# Editing a nanobody against a Rhizobium DUF1476 protein

The target is a DUF1476 domain-containing protein from Rhizobium.

Target sequence: MGIIDEREEALEKEYIMKLERSFHIRARRDRMLARWAAELIGRNDFDVYFDEVISAGLLTSGDEKVFKKVLSDLQYADLAIDAQTVREKMEQLLLEAVRSLDEAG

Starting nanobody, numbered sequentially along the chain: EVQLVESGGRLVRTGGSLRLSCAASGSTSSIFLMGWFRQAPGKEREVVALILRISGKAWHADFVKGRFTISRDNAKNTVYLQMNSLKPEDTAVYYCAALDALAERLYWGQGTQVTVSS

Predicted structure:
């Protein structure tokens, strides 16, 4: 195995790790966000709600559609939670998702 | 642990069709989401399609909309990618991926080569 082959392997591994990290951070954030919102709304089907939240943004840019989905659900439940609160929660949970992934890895 | 094995990649002509399969084995009850990514030479790996195991909801990237369809068979722990109307720009290594229920592990298959000739 030559030096070029080892370098190509290392570059591919780093690339995969970058993809993996980005995907994990998004999924961890969305899971925490779904739990927070589901508790406020009164939904006990947490895995189903997480499924709904992650599906809103996974392929389409992410954050804005996730934000709109969660805010809409809270408003439909007649909760007095405004857009700024949801945006701040998403930001907080993104930082927490990054921290928790770094501690695991 | 989860192992993913892709199959079905081969050389096809423009306009042709292929069906890719990805069989999951091991601790498959832990899997929440599965999907297909692809990587063309000199390009970044990109998501092609995803499917959730609970709801069965599927998403497809815009560049494959109407041409590719992801589906699943939970009894066989297998996901499929039906690829129709193939174009040369679809030439890539296609990777199966799976995410566990706690969003803690992302598993990758070894990839299967799809080559679309003019």

All structures and outcomes here are computed predictions, and none has been tested experimentally.

## Round 1: Leu99Tyr and Glu104Lys

Together, Leu99Tyr and Glu104Lys in CDR3 lower the predicted affinity relative to the parent, meaning the best design so far. Binder Leu99 rests against target Phe23, while binder Glu104 only grazes target His24 and Arg28. Tyrosine may crowd the phenylalanine, or lysine may be repelled by the arginine, but the variant cannot be placed reliably enough to tell. The starting design remains the parent.

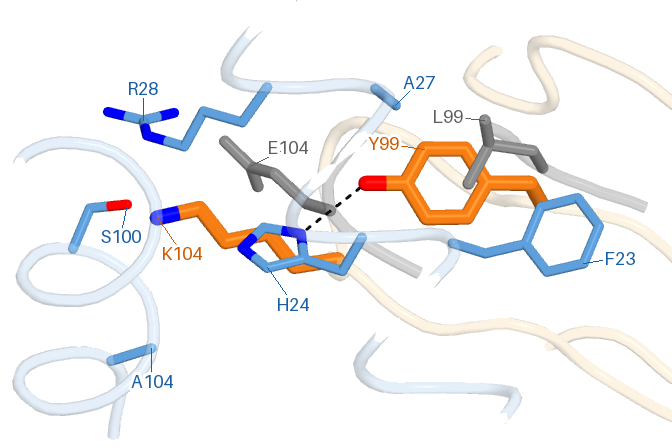
Leu99Tyr and Glu104Lys are shown near target Phe23, His24, Ala27 and Arg28, with old side chains gray, new ones orange and target residues blue. The close-ups each come from a single predicted structure, whose polar contacts are dashed; the text counts only contacts that most of the models share.

## Round 2: Leu52His

Leu52His in CDR2 is predicted to render the nanobody less potent at binding than the parent. The leucine lies across target Asp51, Ile54 and Ser55, a patch of helix with a nonpolar isoleucine beside polar neighbours. The histidine's contacts are unresolved, though its flat, polar ring plausibly fits that isoleucine less well. The edit is dropped.

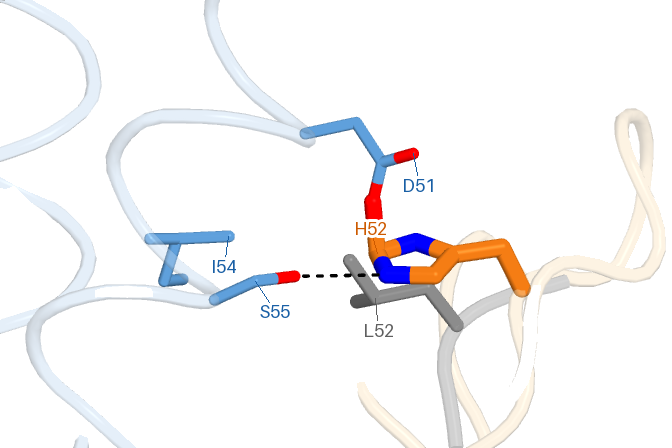
Leu52His is shown with target Asp51, Ile54 and Ser55.

## Round 3: Phe32Met and Ile54His

If the binder acquires Phe32Met in CDR1 and Ile54His in CDR2, the complex is expected to be less stable. Binder Phe32 covers target Phe50, Asp51 and Ile54, and the binder's own Ile54 meets target Asp47. No dependable structure emerges for the variant. Losing the aromatic ring or making the isoleucine site polar could each loosen the fit, and neither edit is kept.

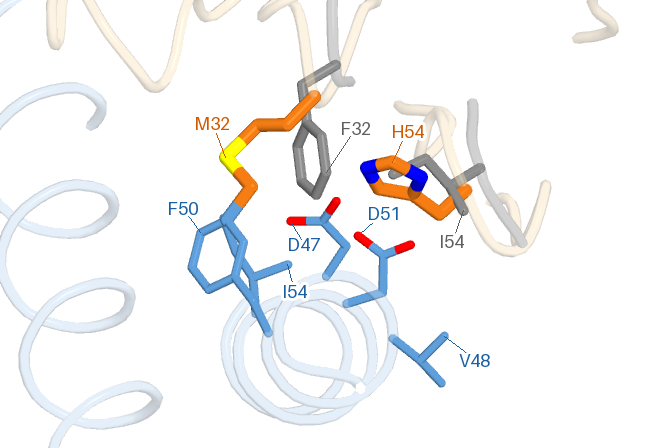
Phe32Met and Ile54His appear beside target Asp47, Phe50, Asp51 and Ile54.

## Round 4: Ile54Phe and Leu106His

The sequence containing Ile54Phe in CDR2 and Leu106His in CDR3 is predicted to bind more loosely. In the parent, binder Ile54 touches target Asp47, while binder Leu106 sits against target Glu20 and Phe23 and hydrogen-bonds through its backbone to target His24. The new arrangement is uncertain. Phenylalanine may be too bulky, or histidine may give up useful nonpolar contact. The parent stands.

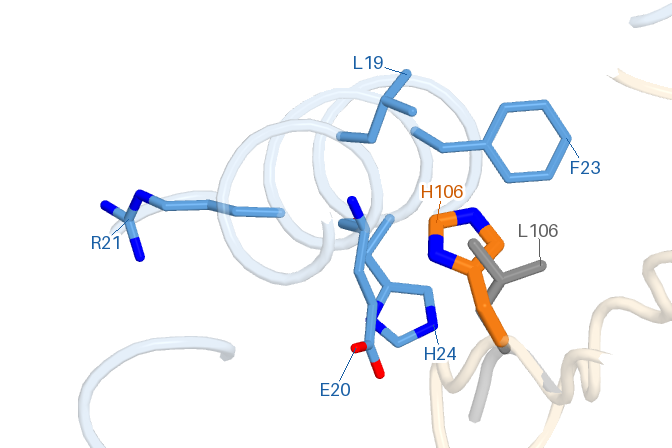
Leu106His is overlaid on the parent's pose near target Glu20, Phe23 and His24.

## Round 5: Leu99Thr and Leu106Tyr

The variant with Leu99Thr and Leu106Tyr is modelled as a worse binder than the parent. Both CDR3 leucines contact target Phe23, and their replacements have no reliable placement. Threonine is shorter and more polar, whereas tyrosine is larger and more rigid, so either could disturb the nonpolar surface around that ring. Both leucines stay.

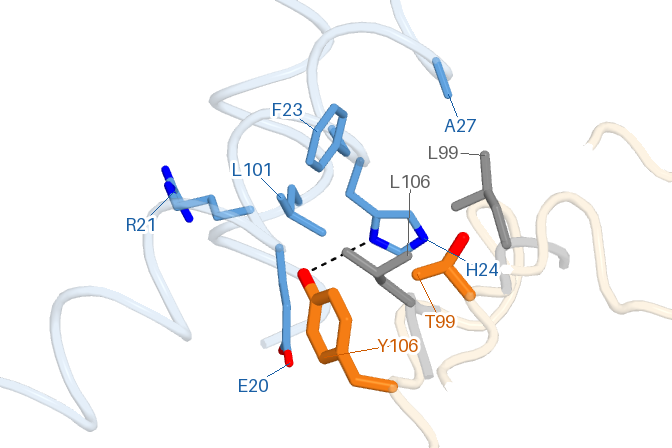
Leu99Thr and Leu106Tyr are drawn with target Glu20, Phe23, His24 and Ala27.

## Round 6: Leu52Gly

For Leu52Gly in CDR2, the prediction is weaker binding. Glycine removes the side chain that spans target Asp51, Ile54 and Ser55 and may also make the loop more flexible. Although the resulting geometry is unknown, this round and Leu52His together suggest that the site favors nonpolar bulk of leucine's shape. The edit is discarded.

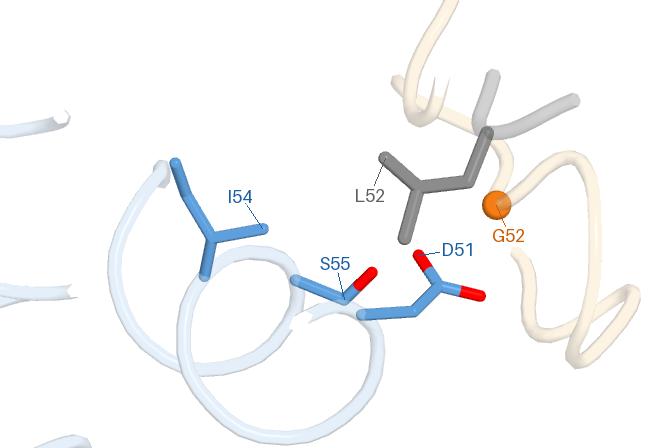
Leu52Gly appears beside target Asp51, Ile54 and Ser55.

## Round 7: Leu52Gly and Arg105Ser

Combining Leu52Gly in CDR2 with Arg105Ser in CDR3 compromises predicted affinity. Binder Arg105 makes only glancing contact with target His24, and the variant's interface is unresolved. Loss of the leucine is probably explanation enough, since Leu52Gly is unfavorable alone. Whatever the serine does, it does not make up the difference, and the parent is retained.

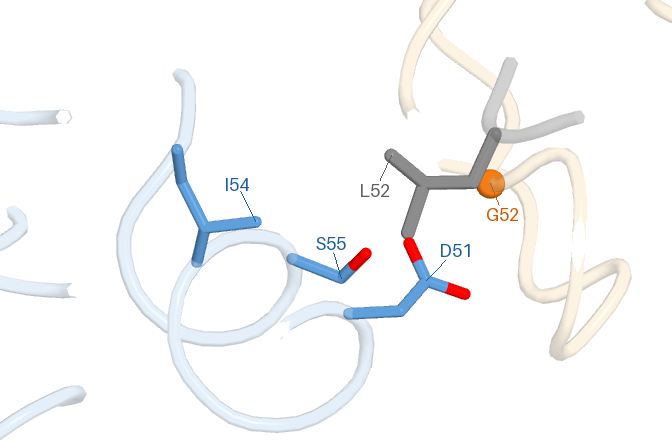
Leu52Gly is drawn with target Asp51, Ile54 and Ser55.

## Round 8: Leu50Thr and Ala101Ser

Leu50Thr in CDR2 and Ala101Ser in CDR3 are predicted to make the nanobody more potent at binding. Binder Leu50 contacts target Leu58 and Leu59, whereas the smaller threonine meets target Phe23, a ring its methyl group may suit. Binder Ser101 keeps the backbone hydrogen bond that alanine makes to target Arg31.

Contacts also shift elsewhere. Binder Arg45 exchanges target Ile16 for Glu20, and binder Trp59 exchanges target Leu59 for Thr60. Binder Leu102 settles against target Arg31, while binder Leu106 leaves target Glu20. The benefit may therefore come from a reseating of the interface, and it cannot be assigned to either edit alone. Both carry forward in the new parent.

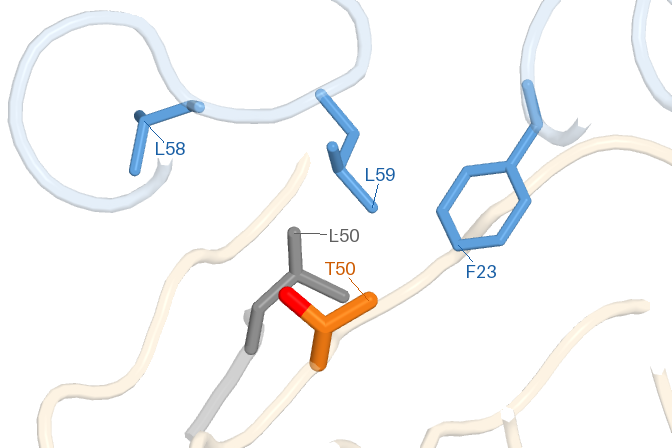
Leu50Thr is shown with target Phe23, Leu58 and Leu59.

## Round 9: Leu99Gln and Ala103Leu

With Leu99Gln and Ala103Leu in CDR3, the complex is expected to be far less stable. In this parent, binder Leu99 touches target Ala27. Binder Ala103 nestles among target Ala27, Arg28 and Arg31, its backbone hydrogen-bonded to target His24 and Arg28. The variant yields no trustworthy pose, but leucine could push that backbone away, and glutamine could be too polar for its site. Neither is adopted.

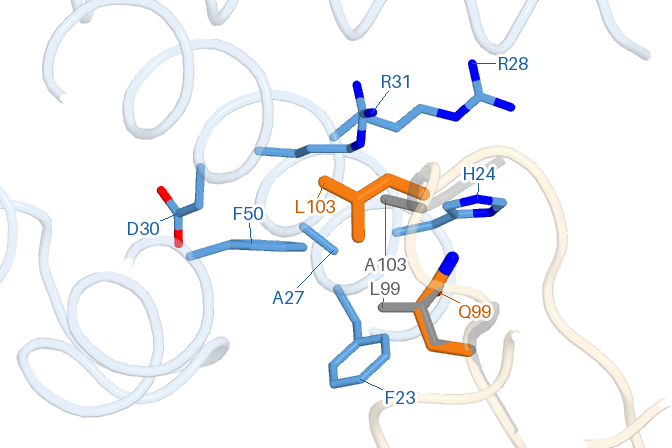
Leu99Gln and Ala103Leu are overlaid on the parent's pose near target His24, Ala27, Arg28 and Arg31.

## Round 10: Ile54Arg

The sequence containing Ile54Arg in CDR2 is predicted to bind much more loosely. Binder Ile54 lies against target Asp47, Val48 and Asp51. The aspartates might seem to invite arginine, yet no credible bound structure results. The compact isoleucine's fit, particularly against the valine, may matter more here than opposite charge. Isoleucine stays.

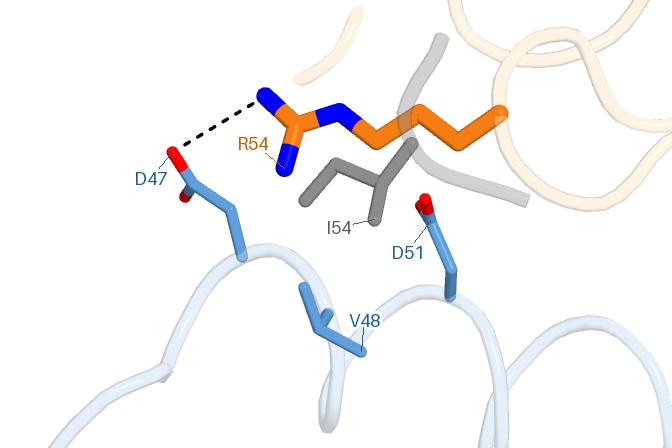
Ile54Arg appears beside target Asp47, Val48 and Asp51.

## Round 11: Leu33Glu and Ile54His

The variant with Leu33Glu in CDR1 and Ile54His in CDR2 is modelled as a far worse binder than the parent. Binder Leu33 only brushes target Phe23 and Leu59, but glutamate would bring a charge close to these nonpolar groups. Histidine may also disrupt the isoleucine's contact with target Asp47, Val48 and Asp51. The new contacts are undetermined, and both edits are dropped.

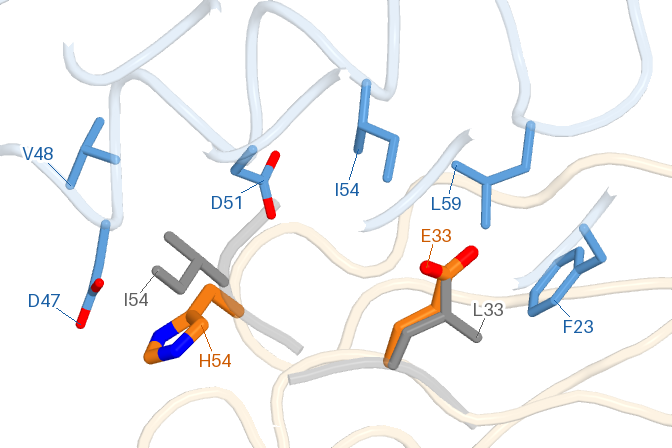
Leu33Glu and Ile54His are superimposed on the parent's pose with target Phe23, Asp47, Val48, Asp51 and Leu59.

## Round 12: Ile54Val and Leu99Trp

For Ile54Val in CDR2 with Leu99Trp in CDR3, the prediction is much weaker binding. Valine shortens the side chain facing target Asp47, Val48 and Asp51, while tryptophan adds a large ring system where leucine meets target Ala27. Lost contact and crowding are both plausible, with no reliable structure to separate them. The parent is unchanged.

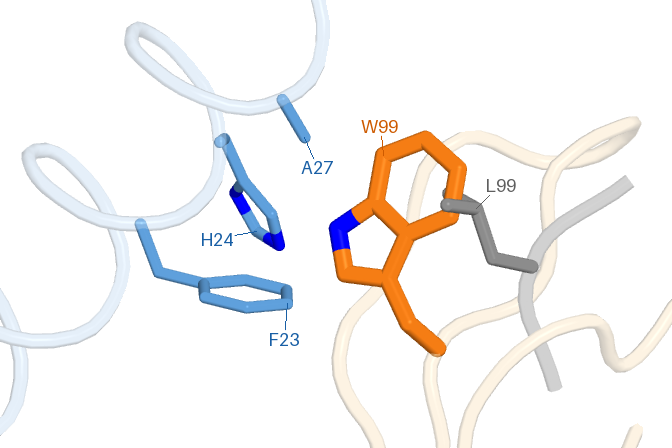
Leu99Trp is drawn with target Phe23, His24 and Ala27.

## Round 13: Leu102Ser

The Leu102Ser edit in CDR3 greatly boosts predicted affinity. Leucine both leans on target Arg31 and hydrogen-bonds to it through the backbone, and serine retains only the bond. In the framework, new backbone-to-backbone hydrogen bonds join binder Arg45 to target Glu20 and binder Val47 to target Lys18.

The local contacts alone do not explain so large a gain. A small polar residue may suit the charged arginine's surroundings and let the nanobody settle so that its framework pairs with the target backbone. This variant becomes the parent.

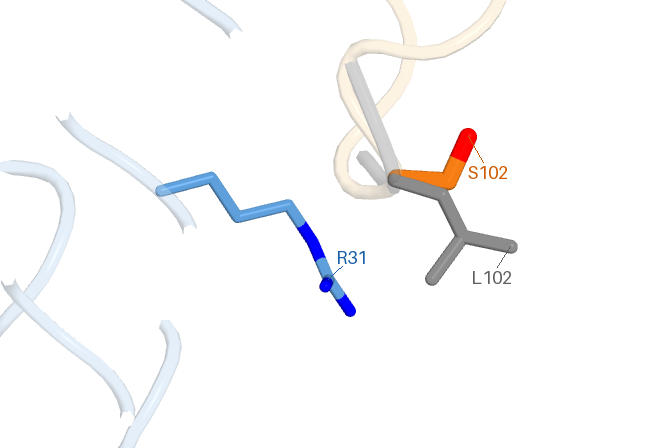
Leu102Ser is shown with target Arg31.

## Round 14: Ala103Thr

Ala103Thr in CDR3 is predicted to leave the nanobody far less potent at binding. The alanine fits against target Arg28 and Arg31 while its backbone bonds to target His24 and Arg28. Threonine's placement is uncertain, but branching so close to the backbone could obstruct those bonds. Limited space would also fit the earlier variant containing Ala103Leu. Alanine is retained.

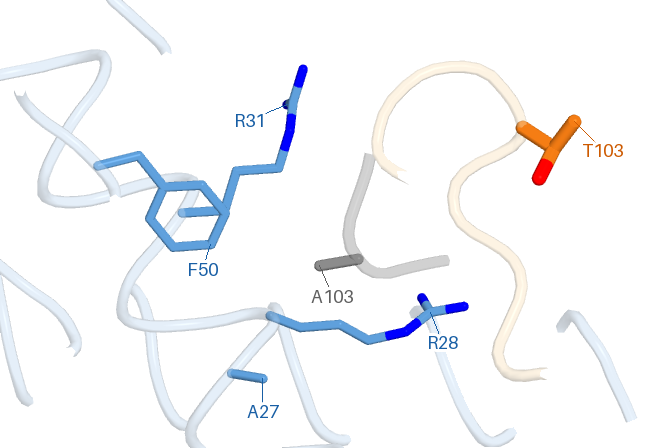
Ala103Thr is overlaid on the parent's pose near target Ala27, Arg28, Arg31 and Phe50.

## Round 15: Leu99Val and Ser102Glu

If the binder takes on Leu99Val and Ser102Glu in CDR3, the complex is expected to be much less stable. Binder Leu99 now only skims target His24 and Ala27, and binder Ser102 bonds through its backbone to target Arg31. Glutamate could in principle pair with that arginine, but the variant's interface is unresolved and the contacts leave the loss unexplained. Neither edit is kept.

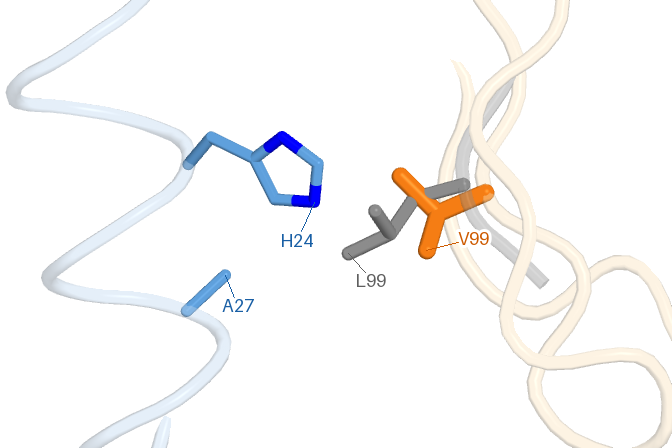
Leu99Val is superimposed on the parent's pose with target His24 and Ala27.

## Round 16: Ser101Asp and Leu106Thr

The sequence containing Ser101Asp and Leu106Thr in CDR3 is predicted to bind far more loosely. Binder Ser101 engages target Arg31 through its backbone, so an acidic side chain need not help. Threonine may also cover target Phe23 and His24 less fully than binder Leu106 does. No dependable pose confirms either reading, and the parent stands.

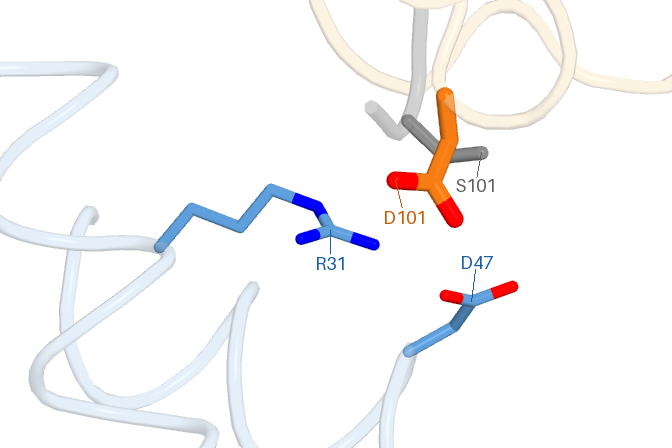
Ser101Asp is overlaid on the parent's pose near target Arg31 and Asp47.

## Round 17: Ser55Lys and Ser101Leu

The variant with Ser55Lys in CDR2 and Ser101Leu in CDR3 is computed to be a much worse binder than the parent. Binder Ser55 hydrogen-bonds to target Asp51 through both side chain and backbone, a short-range arrangement that lysine is unlikely to reproduce. Leucine could hinder the backbone bond to target Arg31. The new geometry is unclear, and both serines stay.

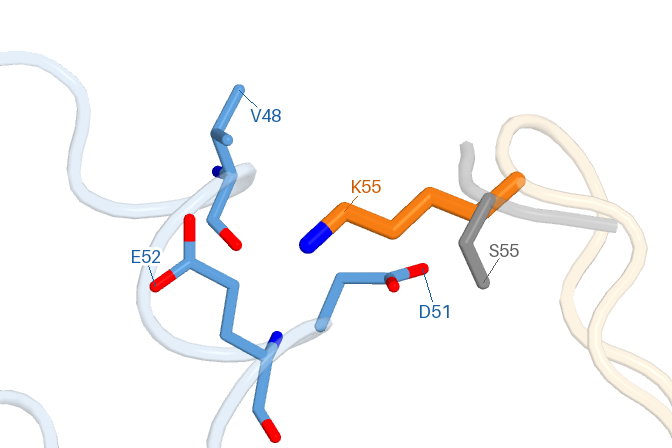
Ser55Lys is superimposed on the parent's pose with target Val48, Asp51 and Glu52.

## Round 18: Leu33Thr and Lys57His

For Leu33Thr in CDR1 with Lys57His in CDR2, predicted binding is far weaker. Binder Leu33 now rests on target Phe23, whereas binder Lys57 scarcely reaches target Ser55. Reduced nonpolar cover of the phenylalanine is a plausible cause, although the edits are not tested separately and the variant cannot be positioned reliably. Both are discarded.

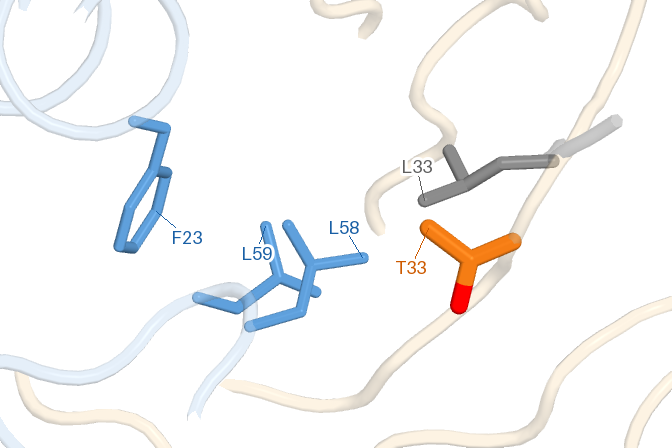
Leu33Thr appears beside target Phe23, Leu58 and Leu59.

## Round 19: Phe32Ile and Ala103Asp

Together, Phe32Ile in CDR1 and Ala103Asp in CDR3 sharply reduce predicted affinity. Isoleucine removes the ring lying against target Phe50, Asp51 and Ile54. Aspartate complements the charge of target Arg28 and Arg31 but, like threonine and leucine, may be too large for the alanine's site. The new contacts are unknown, and neither edit carries forward.

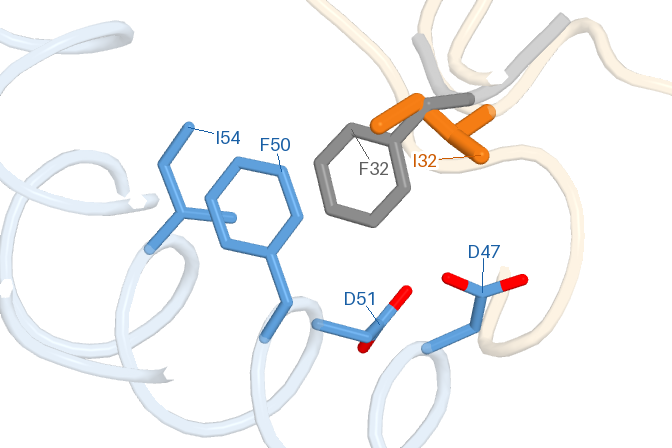
Phe32Ile is overlaid on the parent's pose near target Phe50, Asp51 and Ile54.

## The design with Leu50Thr, Ala101Ser and Leu102Ser

The best design overall comes from round 13 and carries Leu50Thr, Ala101Ser and Leu102Ser. It is predicted to bind far better than the starting nanobody, with moderate confidence in the modelled interface.

Final sequence: EVQLVESGGRLVRTGGSLRLSCAASGSTSSIFLMGWFRQAPGKEREVVATILRISGKAWHADFVKGRFTISRDNAKNTVYLQMNSLKPEDTAVYYCAALDSSAERLYWGQGTQVTVSS

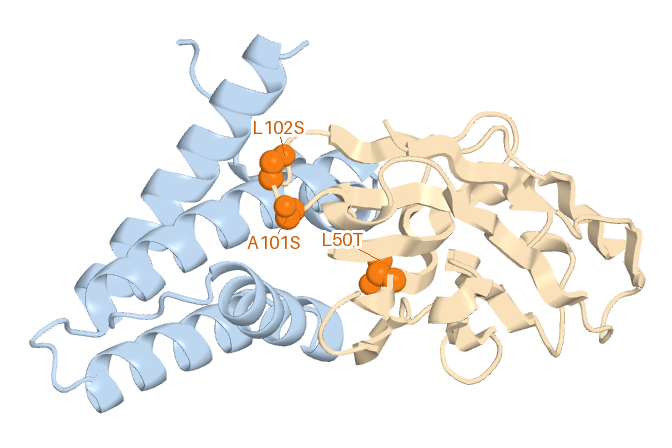
The whole final complex shows the target in pale blue, the binder in pale orange and the side chains from Leu50Thr, Ala101Ser and Leu102Ser as orange spheres.

## What the target wants from a binder

Along target His24, Arg28 and Arg31, the predictions favor a CDR3 that hydrogen-bonds through the backbone of binder residues 101 to 104, with small side chains at Ser101, Ser102 and Ala103. Single edits support serine over leucine at 102 and alanine over threonine at 103.

On the target helix from Asp47 to Ser55, they favor aliphatic side chains at binder Leu52 and Ile54, again supported by single edits. The binder's aromatic Phe32 and hydrogen-bonding Ser55 complete this patch, although the evidence for them comes from paired edits.

Around target Phe23, the favored surface is largely nonpolar, formed by binder Leu33, Phe37, Val47, Leu106 and the small Thr50. The binder's framework adds backbone bonds from Arg45 and Val47 to target Glu20 and Lys18, and binder Trp59 holds target Leu58.

The predictions argue against enlarging binder residues 101 to 103, making the aliphatic CDR2 contacts at 52 and 54 polar, or adding a charge merely because an opposite one lies nearby. They also favor keeping binder Leu99, though it is only ever changed alongside another residue. Overall, they reward close nonpolar fit and room for backbone hydrogen bonds.